Computed mutants of a 68-residue minibinder against a TPR domain containing protein from Parabasalia

The target is a TPR domain containing protein from Parabasalia; the sequence used may be one domain of it.

Target sequence: MSMEQILENKNKGNEFYKQKQYEEARDTYTEAIVDAEQENSGCDNVTKSILYGNRAACFVALELPELCISDCNKSLEYQPNYTKVRLRKFWALRKVQKYNEALEEIKKAIEEDPSVETTHAKEYEECKKEAAEETEKLKTEAIGQLKDLGNKFLGLFGLSTDNFKLQQNENGGYNVQFQK

Starting binder sequence: SFRALVDAFARRAERARGDEDAAARLFEAYLELVDFVINDDDDDDDSGIDQMRRYERYAEELLRRLDR

This is the structural model for those sequences.
Amino acid sequence: MSMEQILENKNKGNEFYKQKQYEEARDTYTEAIVDAEQENSGCDNVTKSILYGNRAACFVALELPELCISDCNKSLEYQPNYTKVRLRKFWALRKVQKYNEALEEIKKAIEEDPSVETTHAKEYEECKKEAAEETEKLKTEAIGQLKDLGNKFLGLFGLSTDNFKLQQNENGGYNVQFQK
Amino acid sequence: SFRALVDAFARRAERARGDEDAAARLFEAYLELVDFVINDDDDDDDSGIDQMRRYERYAEELLRRLDR
């Protein structure tokens, strides 16, 4: 009974989705998910994965990337090599500007299904550029955090620029040396 | 996260208040971390995730060294 109802609601959600009734599809998949997650439901992991993956597709259509990521993660927990869901997660991660995470996901998708490199070529190249810009920002942020720490050292220990010495190395760079 | 590790350095700095030898060791480790981050070479195949993992791993090693 419980498994039969789960599959009925999955199929009903699919019908709403095909008709582009994404809110109705989302709600119907949610009902199926609630039943599937009951301890005595008898629902297998593949079916749970599909339900979350299908609801994630609703969140793509509804342009709700955070909810999409959450459902993609649940789906991939039950079925780790579900390439279709990984690509939905890729889309959502780009929407929330987590470009290095998105790049990791599409690389995994290409590894699972090499045709993705062709079918998503434009998105892949765009994401590489986005990720490179994010990488530079992350380094700049790390340097900023280290600058803040350095100012804390100066305040706590009474250090000044006189307490350390820059030494030029043979390549034209600098080494820093502490002096009391 | 990298911020959490930087905060760990800051907490050790608070504990080293009034201890010149601990402060010197801690500041030297801080300068090693700064040098590592500034001089880290970008590899075309490395992601920003891999970059931050390197920074975090080195920061963790420095903190472990200070605890010995």
């Amino acid at each position: 009974m419980s498994m039969e109802q789960i599959l009925e609601n999955k199929n009903k959600g699919n019908e709403f989705y095909k008709q582009k009734q994404y809110e109705e599809a989302r709600d119907t998949y949610t009902e199926a998910i609630v039943d599937a997650e009951q301890e005595n439901s008898g629902c297998d992991n593949v079916t749970k994965s599909i339900l979350y993956g299908n609801r994630a597709a609703c969140f793509v259509a509804l342009e709700l990337p955070e909810l999409c990521i959450s459902d993609c993660n649940k789906s991939l927990e039950y079925q780790p090599n579900y390439t279709k869901v990984r690509l939905r997660k890729f889309w959502a991660l780009r929407k929330v500007q987590k470009y290095n995470e998105a790049l990791e996901e599409i690389k995994k998708a290409i590894e699972e299904d090499p045709s993705v490199e062709t079918t998503h070529a434009k998105e892949y190249e765009e994401c590489k550029k986005e990720a490179a810009e994010e990488t530079e920002k992350l380094k700049t942020e790390a340097i900023g955090q280290l600058k803040d720490l350095g100012n804390k050292f100066l305040g706590l220990f009474g250090l000044s620029t006189d307490n350390f010495k820059l030494q030029q190395n043979e390549n034209g760079g600098y080494n820093v040396q502490f002096q009391k | 996260s990298f911020r959490a590790l930087v905060d760990a350095f800051a907490r050790r700095a608070e504990r080293a208040r009034g201890d010149e030898d601990a402060a010197a060791r801690l500041f030297e480790a801080y300068l090693e971390l700064v040098d590592f981050v500034i001089n880290d070479d970008d590899d075309d195949d490395d992601s920003g995730i891999d970059q931050m993992r390197r920074y975090e791993r080195y920061a963790e090693e420095l903190l472990r060294r200070l605890d010995r």

The structures and binding effects described here are all computed predictions; none has been measured.

1. The first mutant carries one mutation, Asp35Asn, in helix 2 of the binder. It is computed to bind about as well as the starting design, which remains the best design so far. Asp35 lies near the target's Tyr174 and Asn175 but makes little contact with either. Asn35 settles against target Asn175, and its side chain hydrogen-bonds to the backbone of target Val176. Binder Ile38, also in helix 2, picks up a contact with target Ile143. The mutation replaces a charged side chain with a neutral one of similar size that can still hydrogen-bond. The added contacts would suggest a gain, and they do not explain why none is predicted.

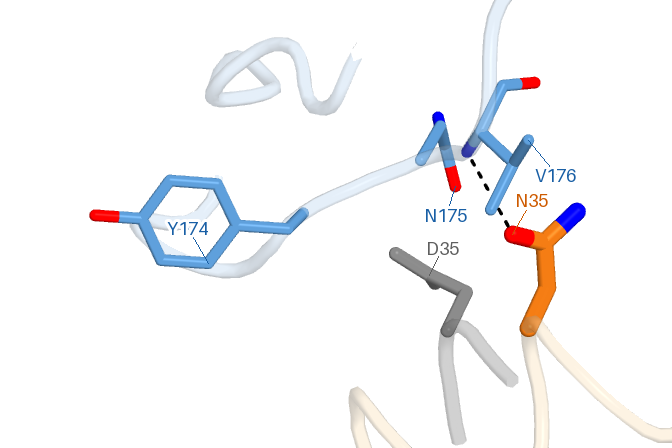
Asp35Asn in the binder, with the old side chain in gray, the new one in orange and target residues Tyr174, Asn175 and Val176 in blue. These views use one predicted model apiece and draw its polar contacts as dashes; only those that persist from model to model count as bonds in the text.

2. The second mutant combines Leu31Phe in helix 2 with Gln51Met in helix 3. It outperforms the starting design in silico and becomes the best design so far, so both mutations are carried forward. Leu31 packs against target Val176, whereas Phe31 only grazes it. At position 51, the glutamine side chain hydrogen-bonds to the backbone of target Thr135; methionine gives up that bond and packs against target Thr135, Leu138 and Lys139. Elsewhere, binder Phe27 exchanges a contact with target Phe178 for one with Phe157, and binder Tyr30 loses a hydrogen bond to the backbone of target Gly150. A plausible reason for the gain is the broader nonpolar contact made by Met51, but the two mutations are not tested separately.

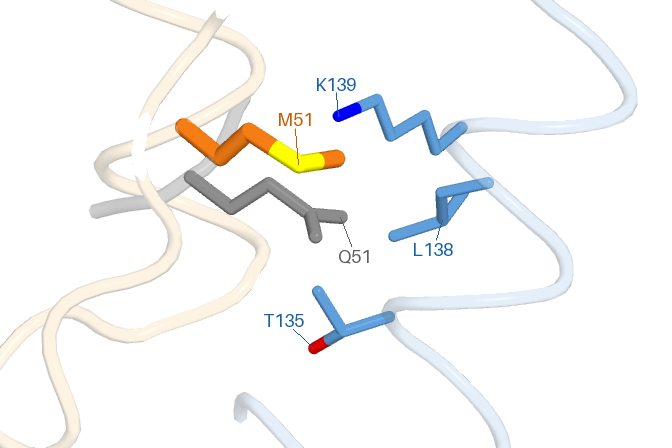
Gln51Met in the binder, with target residues Thr135, Leu138 and Lys139.

3. The third mutant combines Ala13Phe in helix 1 with Met51Arg in helix 3. By the model, it is less likely to bind than the best design so far, and neither mutation is kept. Ala13 touches target Phe153 and Phe157; the much larger Phe13 keeps the first contact, loses the second and reaches target Leu149. Arg51 retains only Thr135 of the three target residues that Met51 covers. Around position 13, binder Ala10 loses target Lys152 and binder Ala16 loses target Phe157, while binder Ala24 and Glu28 gain contacts with target Phe178 and Phe164. One likely contributor is charge, since arginine brings a positive group toward target Lys139, but the share of each mutation is unknown.

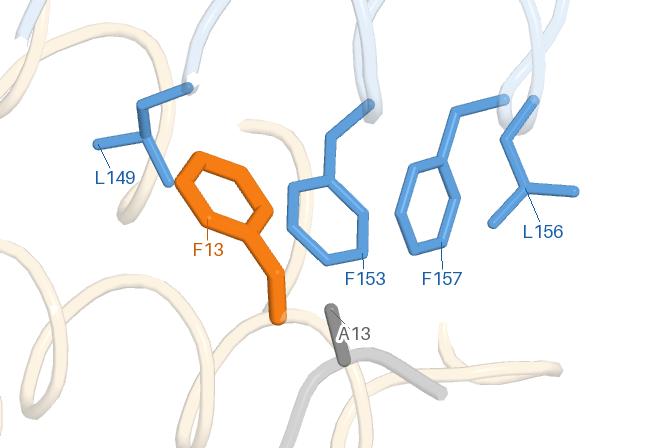
Ala13Phe in the binder, with target residues Leu149, Phe153, Leu156 and Phe157.

4. The fourth mutant has a single mutation, Ser47Thr, in the loop just before helix 3. It is a better predicted binder than the best design so far and takes its place, so Thr47 is carried forward. Ser47 sits close to target Asn100, Glu104 and Thr135 without firm contact to any of them. Thr47 forms a hydrogen bond with target Glu104 and also packs against it. Both residues have a hydroxyl group, so the extra methyl of threonine may help by filling space and steadying the side chain beside Glu104. Because this mutation is tested alone, the predicted gain belongs to it.

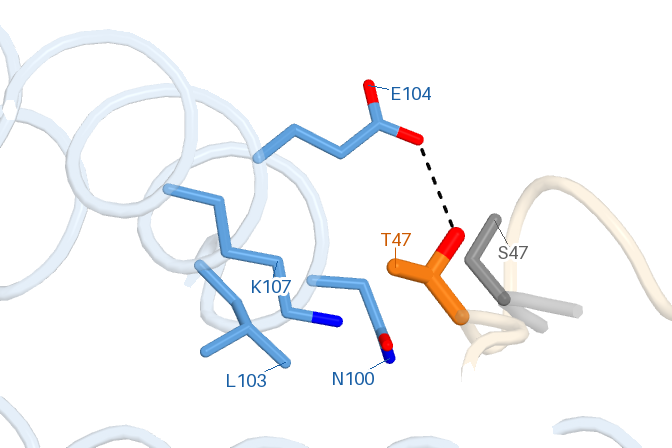
Ser47Thr in the binder, with target residues Asn100, Leu103, Glu104 and Lys107.

5. The fifth mutant pairs Arg3Thr in helix 1 with Val37Tyr in helix 2. The model predicts a large loss against the best design so far, and both mutations are dropped. Thr3 replaces arginine's packing on target Gln145 with a hydrogen bond to the same residue. Val37 packs on target Leu146, and its backbone hydrogen-bonds to target Lys139. Tyr37 instead uses its side chain to bond to the Lys139 backbone, and it touches Lys139, Ala142, Ile143 and Leu146. These local contacts look richer, yet binder Val34 loses target Leu146 and the backbone of binder Asp40 loses its hydrogen bond to target Lys139. The bulk of tyrosine may disturb its neighbors, although the pair cannot be separated.

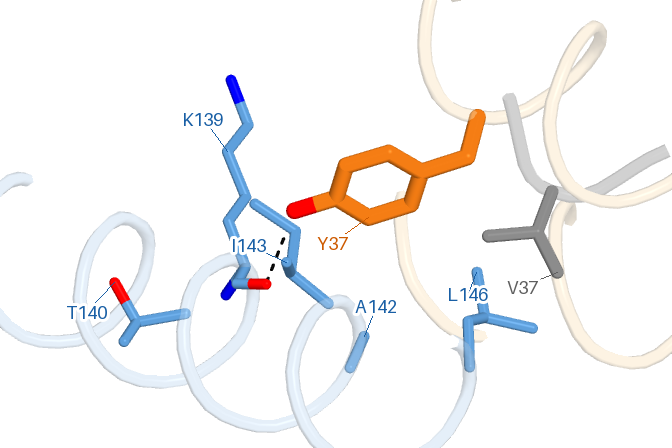
Val37Tyr in the binder, with target residues Lys139, Thr140, Ala142, Ile143 and Leu146.

6. The sixth mutant combines Leu26Ala in helix 2, Thr47Ser in the loop before helix 3, and Met51Arg in helix 3. It is computed to be strongly unfavorable, and the best design so far stands. Ala26 still touches target Phe153, but with a much smaller side chain than leucine. Ser47 loses both the hydrogen bond and the packing that Thr47 has with target Glu104. Arg51 makes only slight contact with target Thr135 and none with Leu138 or Lys139. Binder Ile49 also loses its contact with Glu104. The likely common thread is lost nonpolar surface, made worse by a positive charge near Lys139, but no single mutation can be held responsible.

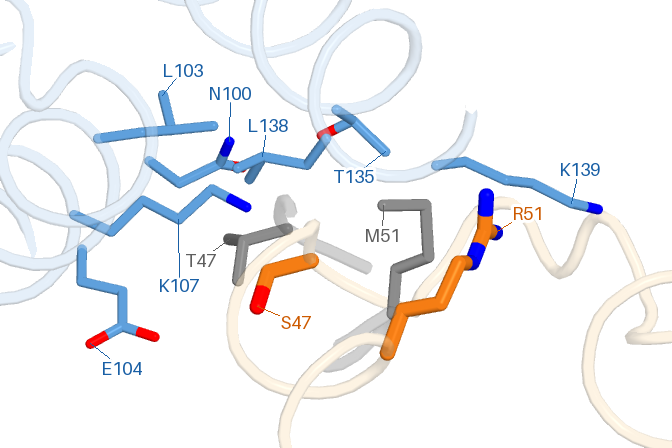
Thr47Ser and Met51Arg in the binder, with target residues Asn100, Leu103, Glu104, Lys107, Thr135, Leu138 and Lys139.

7. The seventh mutant contains Ala13Leu in helix 1, Ile38Leu in helix 2 and Met51Ile in helix 3. In silico it is nearly indistinguishable from the best design so far, which is retained. Leu13 keeps target Phe153 and Phe157 and adds Lys152 and Leu156. At the same time, binder Glu14 loses its salt bridge with Lys152 and its packing on Lys152 and Leu156. Leu38 gains target Ile143, where Ile38 only brushes Lys139. Ile51 contacts Lys139 but no longer Thr135 or Leu138. The new nonpolar contacts may simply offset the lost salt bridge and packing.

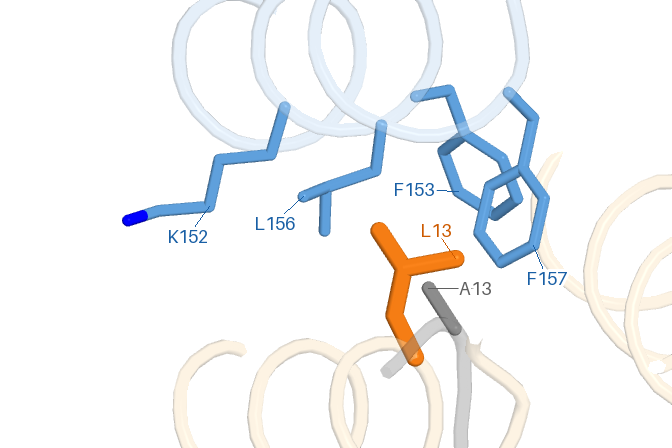
Ala13Leu in the binder, with target residues Lys152, Phe153, Leu156 and Phe157.

8. The eighth mutant has one mutation, Asp45Glu, in the loop between helices 2 and 3. No real change is predicted, and the best design so far is unaltered. Asp45 lies near target Lys107 with little contact, while at Glu45 the binder's backbone hydrogen-bonds to that lysine. Away from the site, binder Arg17 loses its packing on target Leu156. Both side chains are acidic, so either should suit a position near a lysine, which may be why the outcome hardly moves.

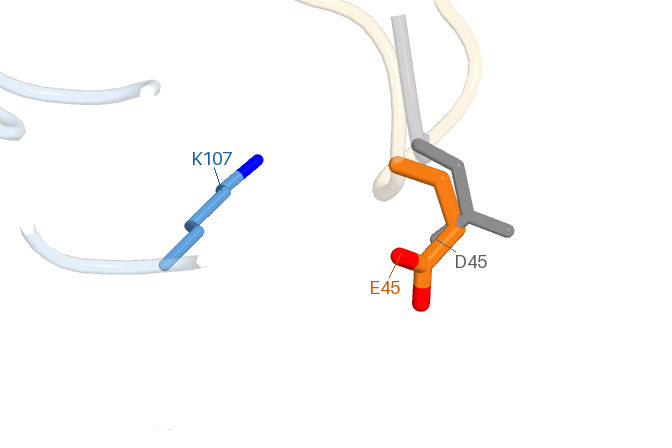
Asp45Glu in the binder, with target residue Lys107.

9. The ninth mutant joins Glu14Asp in helix 1 to Ile49Arg in helix 3. It underperforms the best design so far in silico, and neither mutation is kept. Asp14 preserves the salt bridge with target Lys152 but, being shorter, loses the packing on Lys152 and Leu156. Ile49 packs on target Asn100, Glu101 and Glu104; Arg49 gives up Asn100, keeps the other two and forms a salt bridge with Glu104. The added salt bridge evidently does not make up for what is lost. Reduced nonpolar packing at both positions is a reasonable explanation, with the balance between them unresolved.

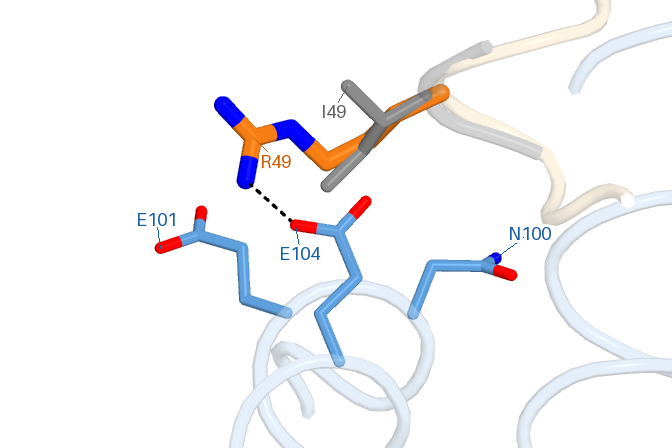
Ile49Arg in the binder, with target residues Asn100, Glu101 and Glu104.

10. The tenth mutant carries Ala13Leu in helix 1 with Phe31Arg and Ile38Leu in helix 2. It is predicted to bind about as well as the best design so far, which stays in place. Leu13 again adds target Lys152 and Leu156 to its contacts, and binder Glu14 again loses its salt bridge with Lys152. Phe31 packs on target Phe164 and Val176, but Arg31 barely reaches Val176. Leu38 gains target Ile143. The larger nonpolar side chains at 13 and 38 may compensate for the aromatic contact lost at 31, though the combination cannot show this directly.

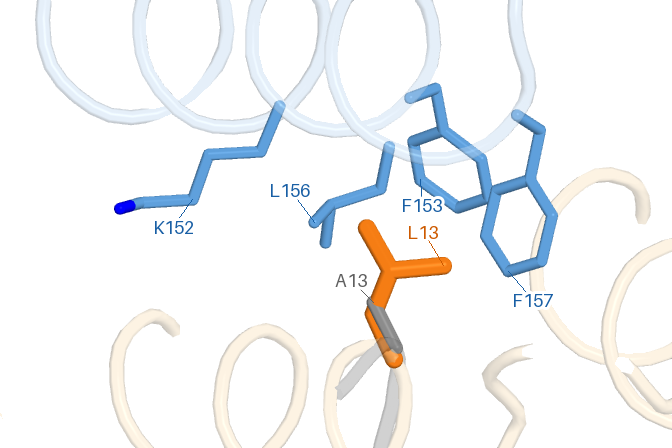
Ala13Leu in the binder, with target residues Lys152, Phe153, Leu156 and Phe157.

11. The eleventh mutant bears only Arg17Tyr, in the loop after helix 1. Its predicted binding matches that of the best design so far, and the mutation is not carried forward. Both Arg17 and Tyr17 pack on target Leu156. The neighboring binder residues Glu14 and Ala16 lose contacts with target Leu156 and Phe157, respectively. An aromatic ring can cover a leucine as well as the long arginine side chain does, which fits the flat result, and the positive charge seems to matter little here.

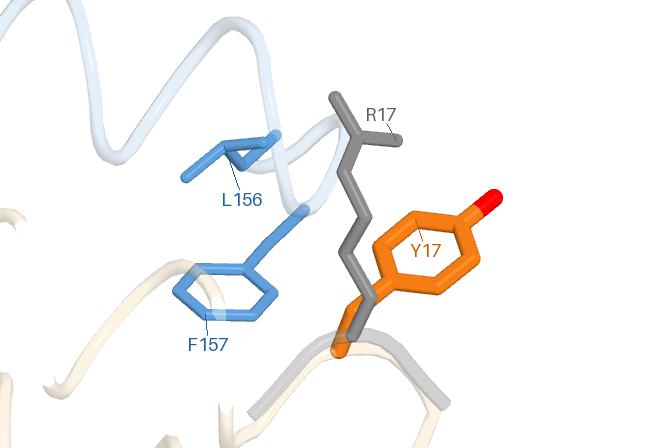
Arg17Tyr in the binder, with target residues Leu156 and Phe157.

12. The twelfth mutant combines Arg3Asp and Ala13Leu, both in helix 1, with Thr47Asp in the loop before helix 3. The model gives a large predicted loss, and the best design so far is kept. Asp3 hydrogen-bonds to target Gln145, on which Arg3 packs. Leu13 touches target Lys152 and Phe153 but not Phe157, and binder Glu14 loses its salt bridge with Lys152. Asp47 packs on target Asn100 but gives up the hydrogen bond to Glu104 and places a second negative charge beside it. That repulsion is a likely contributor. Ala13Leu appears in two earlier combinations without a predicted loss, but Arg3Asp is not isolated.

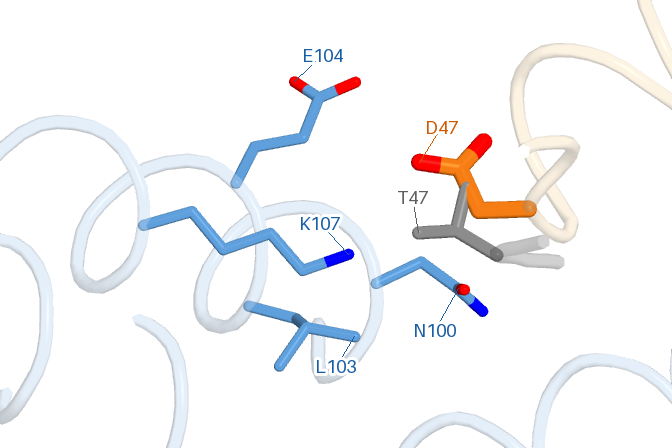
Thr47Asp in the binder, with target residues Asn100, Leu103, Glu104 and Lys107.

13. The thirteenth mutant holds Ala16Tyr in helix 1 with Ala24Ile and Ile38Leu in helix 2. It is computed to be neither better nor worse than the best design so far, which does not change. Despite its size, Tyr16 touches target Phe157 less firmly than Ala16 does. Ile24 packs on target Phe178, as Ala24 does, and Leu38 gains target Ile143. Binder Leu26 gains Phe157, while binder Glu14 loses packing on Lys152 and the backbone of binder Asp40 loses its hydrogen bond to Lys139. Gains and losses may cancel; larger side chains do not by themselves bring more contact.

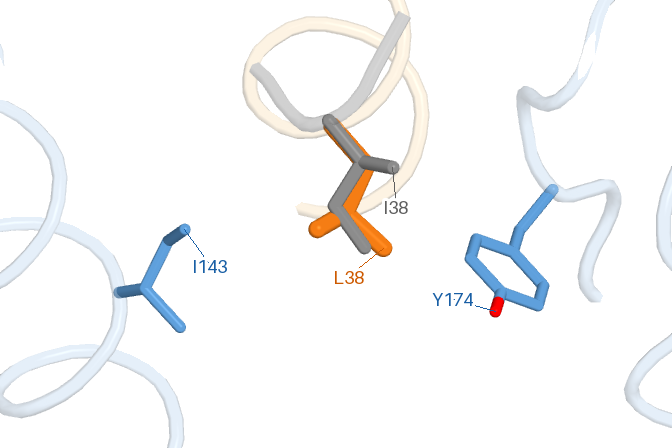
Ile38Leu in the binder, with target residues Ile143 and Tyr174.

14. The fourteenth mutant pairs Met51Asp with Tyr55Ala, both in helix 3. It is a far poorer predicted binder than the best design so far, and both mutations are discarded. Asp51 comes near target Thr135 only slightly and loses Leu138 and Lys139. Tyr55 packs on target Ala142, whereas Ala55 has no lasting contact with the target. Binder Thr47 also loses its hydrogen bond to target Glu104, even as binder Arg53 gains a salt bridge with that residue. Removing two sizable side chains from one helix probably strips away nonpolar contact that a single salt bridge does not replace.

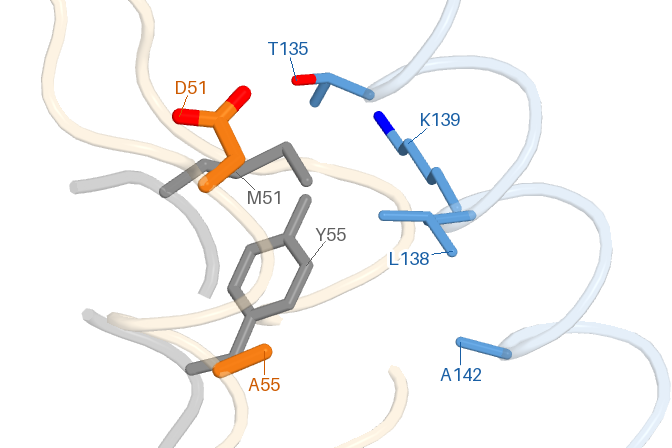
Met51Asp and Tyr55Ala in the binder, with target residues Thr135, Leu138, Lys139 and Ala142.

15. The fifteenth mutant brings together Phe2Tyr in helix 1, Asp45Glu in the loop between helices 2 and 3, and Ile49Leu in helix 3. It is more likely to bind, by the model, than the best design so far and replaces it, so all three mutations are carried forward. Tyr2 still packs on target Ala142 and Leu146, adds Gln145, and uses its side chain to hydrogen-bond to the Ala142 backbone. At Glu45 the backbone again bonds to target Lys107. Leu49 keeps all three contacts of Ile49, with target Asn100, Glu101 and Glu104, and binder Arg53 gains a salt bridge with Glu104. Tyr2 may help by adding a polar contact to an aromatic one. Asp45Glu alone shows no real change, but the other two are not separated.

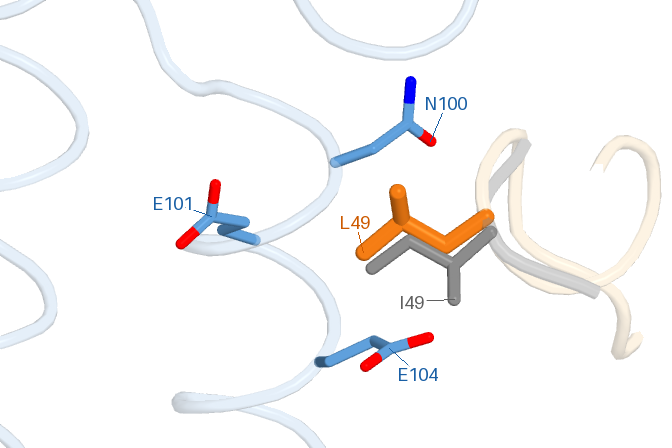
Ile49Leu in the binder, with target residues Asn100, Glu101 and Glu104.

16. The sixteenth mutant combines Phe31Arg in helix 2 with Leu49Thr and Asp50Ser in helix 3. A large loss is predicted, and the best design so far is unchanged. Arg31 loses target Phe164 and barely meets Val176. Thr49 keeps Glu104 but loses Asn100 and Glu101. Ser50 removes a negative charge that sits close to target Glu104, a change that might be expected to help, yet any such benefit is outweighed. The smaller, more polar side chain at 49 and the lost aromatic at 31 are both plausible causes, and the combination does not tell them apart.

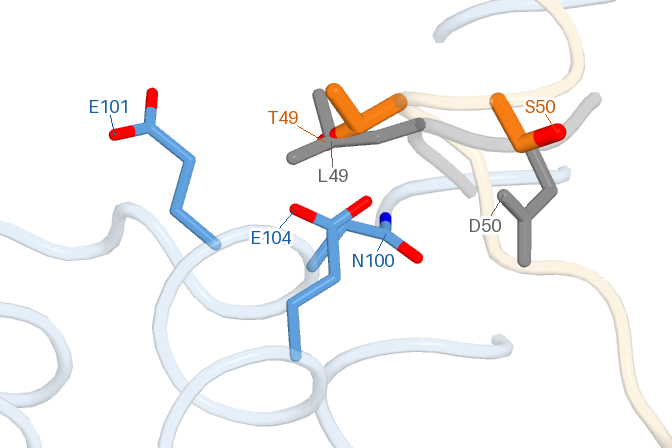
Leu49Thr and Asp50Ser in the binder, with target residues Asn100, Glu101 and Glu104.

The best design overall is the fifteenth mutant. It differs from the starting design by Phe2Tyr, Leu31Phe, Asp45Glu, Ser47Thr, Ile49Leu and Gln51Met, and it is predicted to bind far better than that design.

Final binder sequence: SYRALVDAFARRAERARGDEDAAARLFEAYFELVDFVINDDDDDEDTGLDMMRRYERYAEELLRRLDR

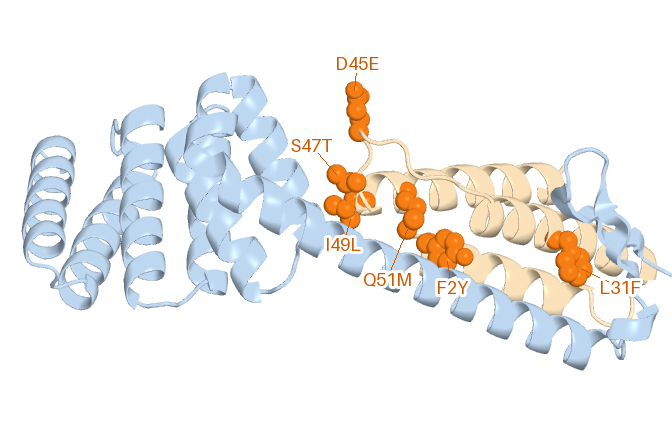
The whole final complex, with the target in pale blue, the binder in pale orange and the side chains that differ from the start as orange spheres.

What the predictions favor against this target

The predictions favor a largely nonpolar interface with a few well-placed polar contacts. In helices 1 and 2, binder residues 2, 6, 9, 13, 26, 27, 30, 34 and 37 lie against target Ala142, Leu146, Leu149, Phe153 and Phe157, and call for nonpolar or aromatic side chains. Tyrosine serves at position 2, within a favorable combination. Position 13 accepts alanine or leucine, while phenylalanine appears only in a losing pair. Leu26 and Val37 are best kept, though their replacements are tested only in combinations.

In helix 3, position 51 favors methionine, with isoleucine tolerated; arginine and aspartate there occur only in losing combinations. Position 49 suits leucine or isoleucine better than arginine or threonine, and Tyr55 is worth keeping, with the same caution about combined mutations. Phe31 belongs to a favorable pair, but arginine there gives mixed results.

The clearest polar lesson is Thr47 beside target Glu104, a gain seen with a single mutation. An acidic residue suits position 45 near target Lys107, and Glu14 can pair with Lys152, although losing that salt bridge is sometimes tolerated. The predictions advise against negative charge at 47 near Glu104, positive charge at 51 near Lys139, and exchanging nonpolar contact for a lone salt bridge.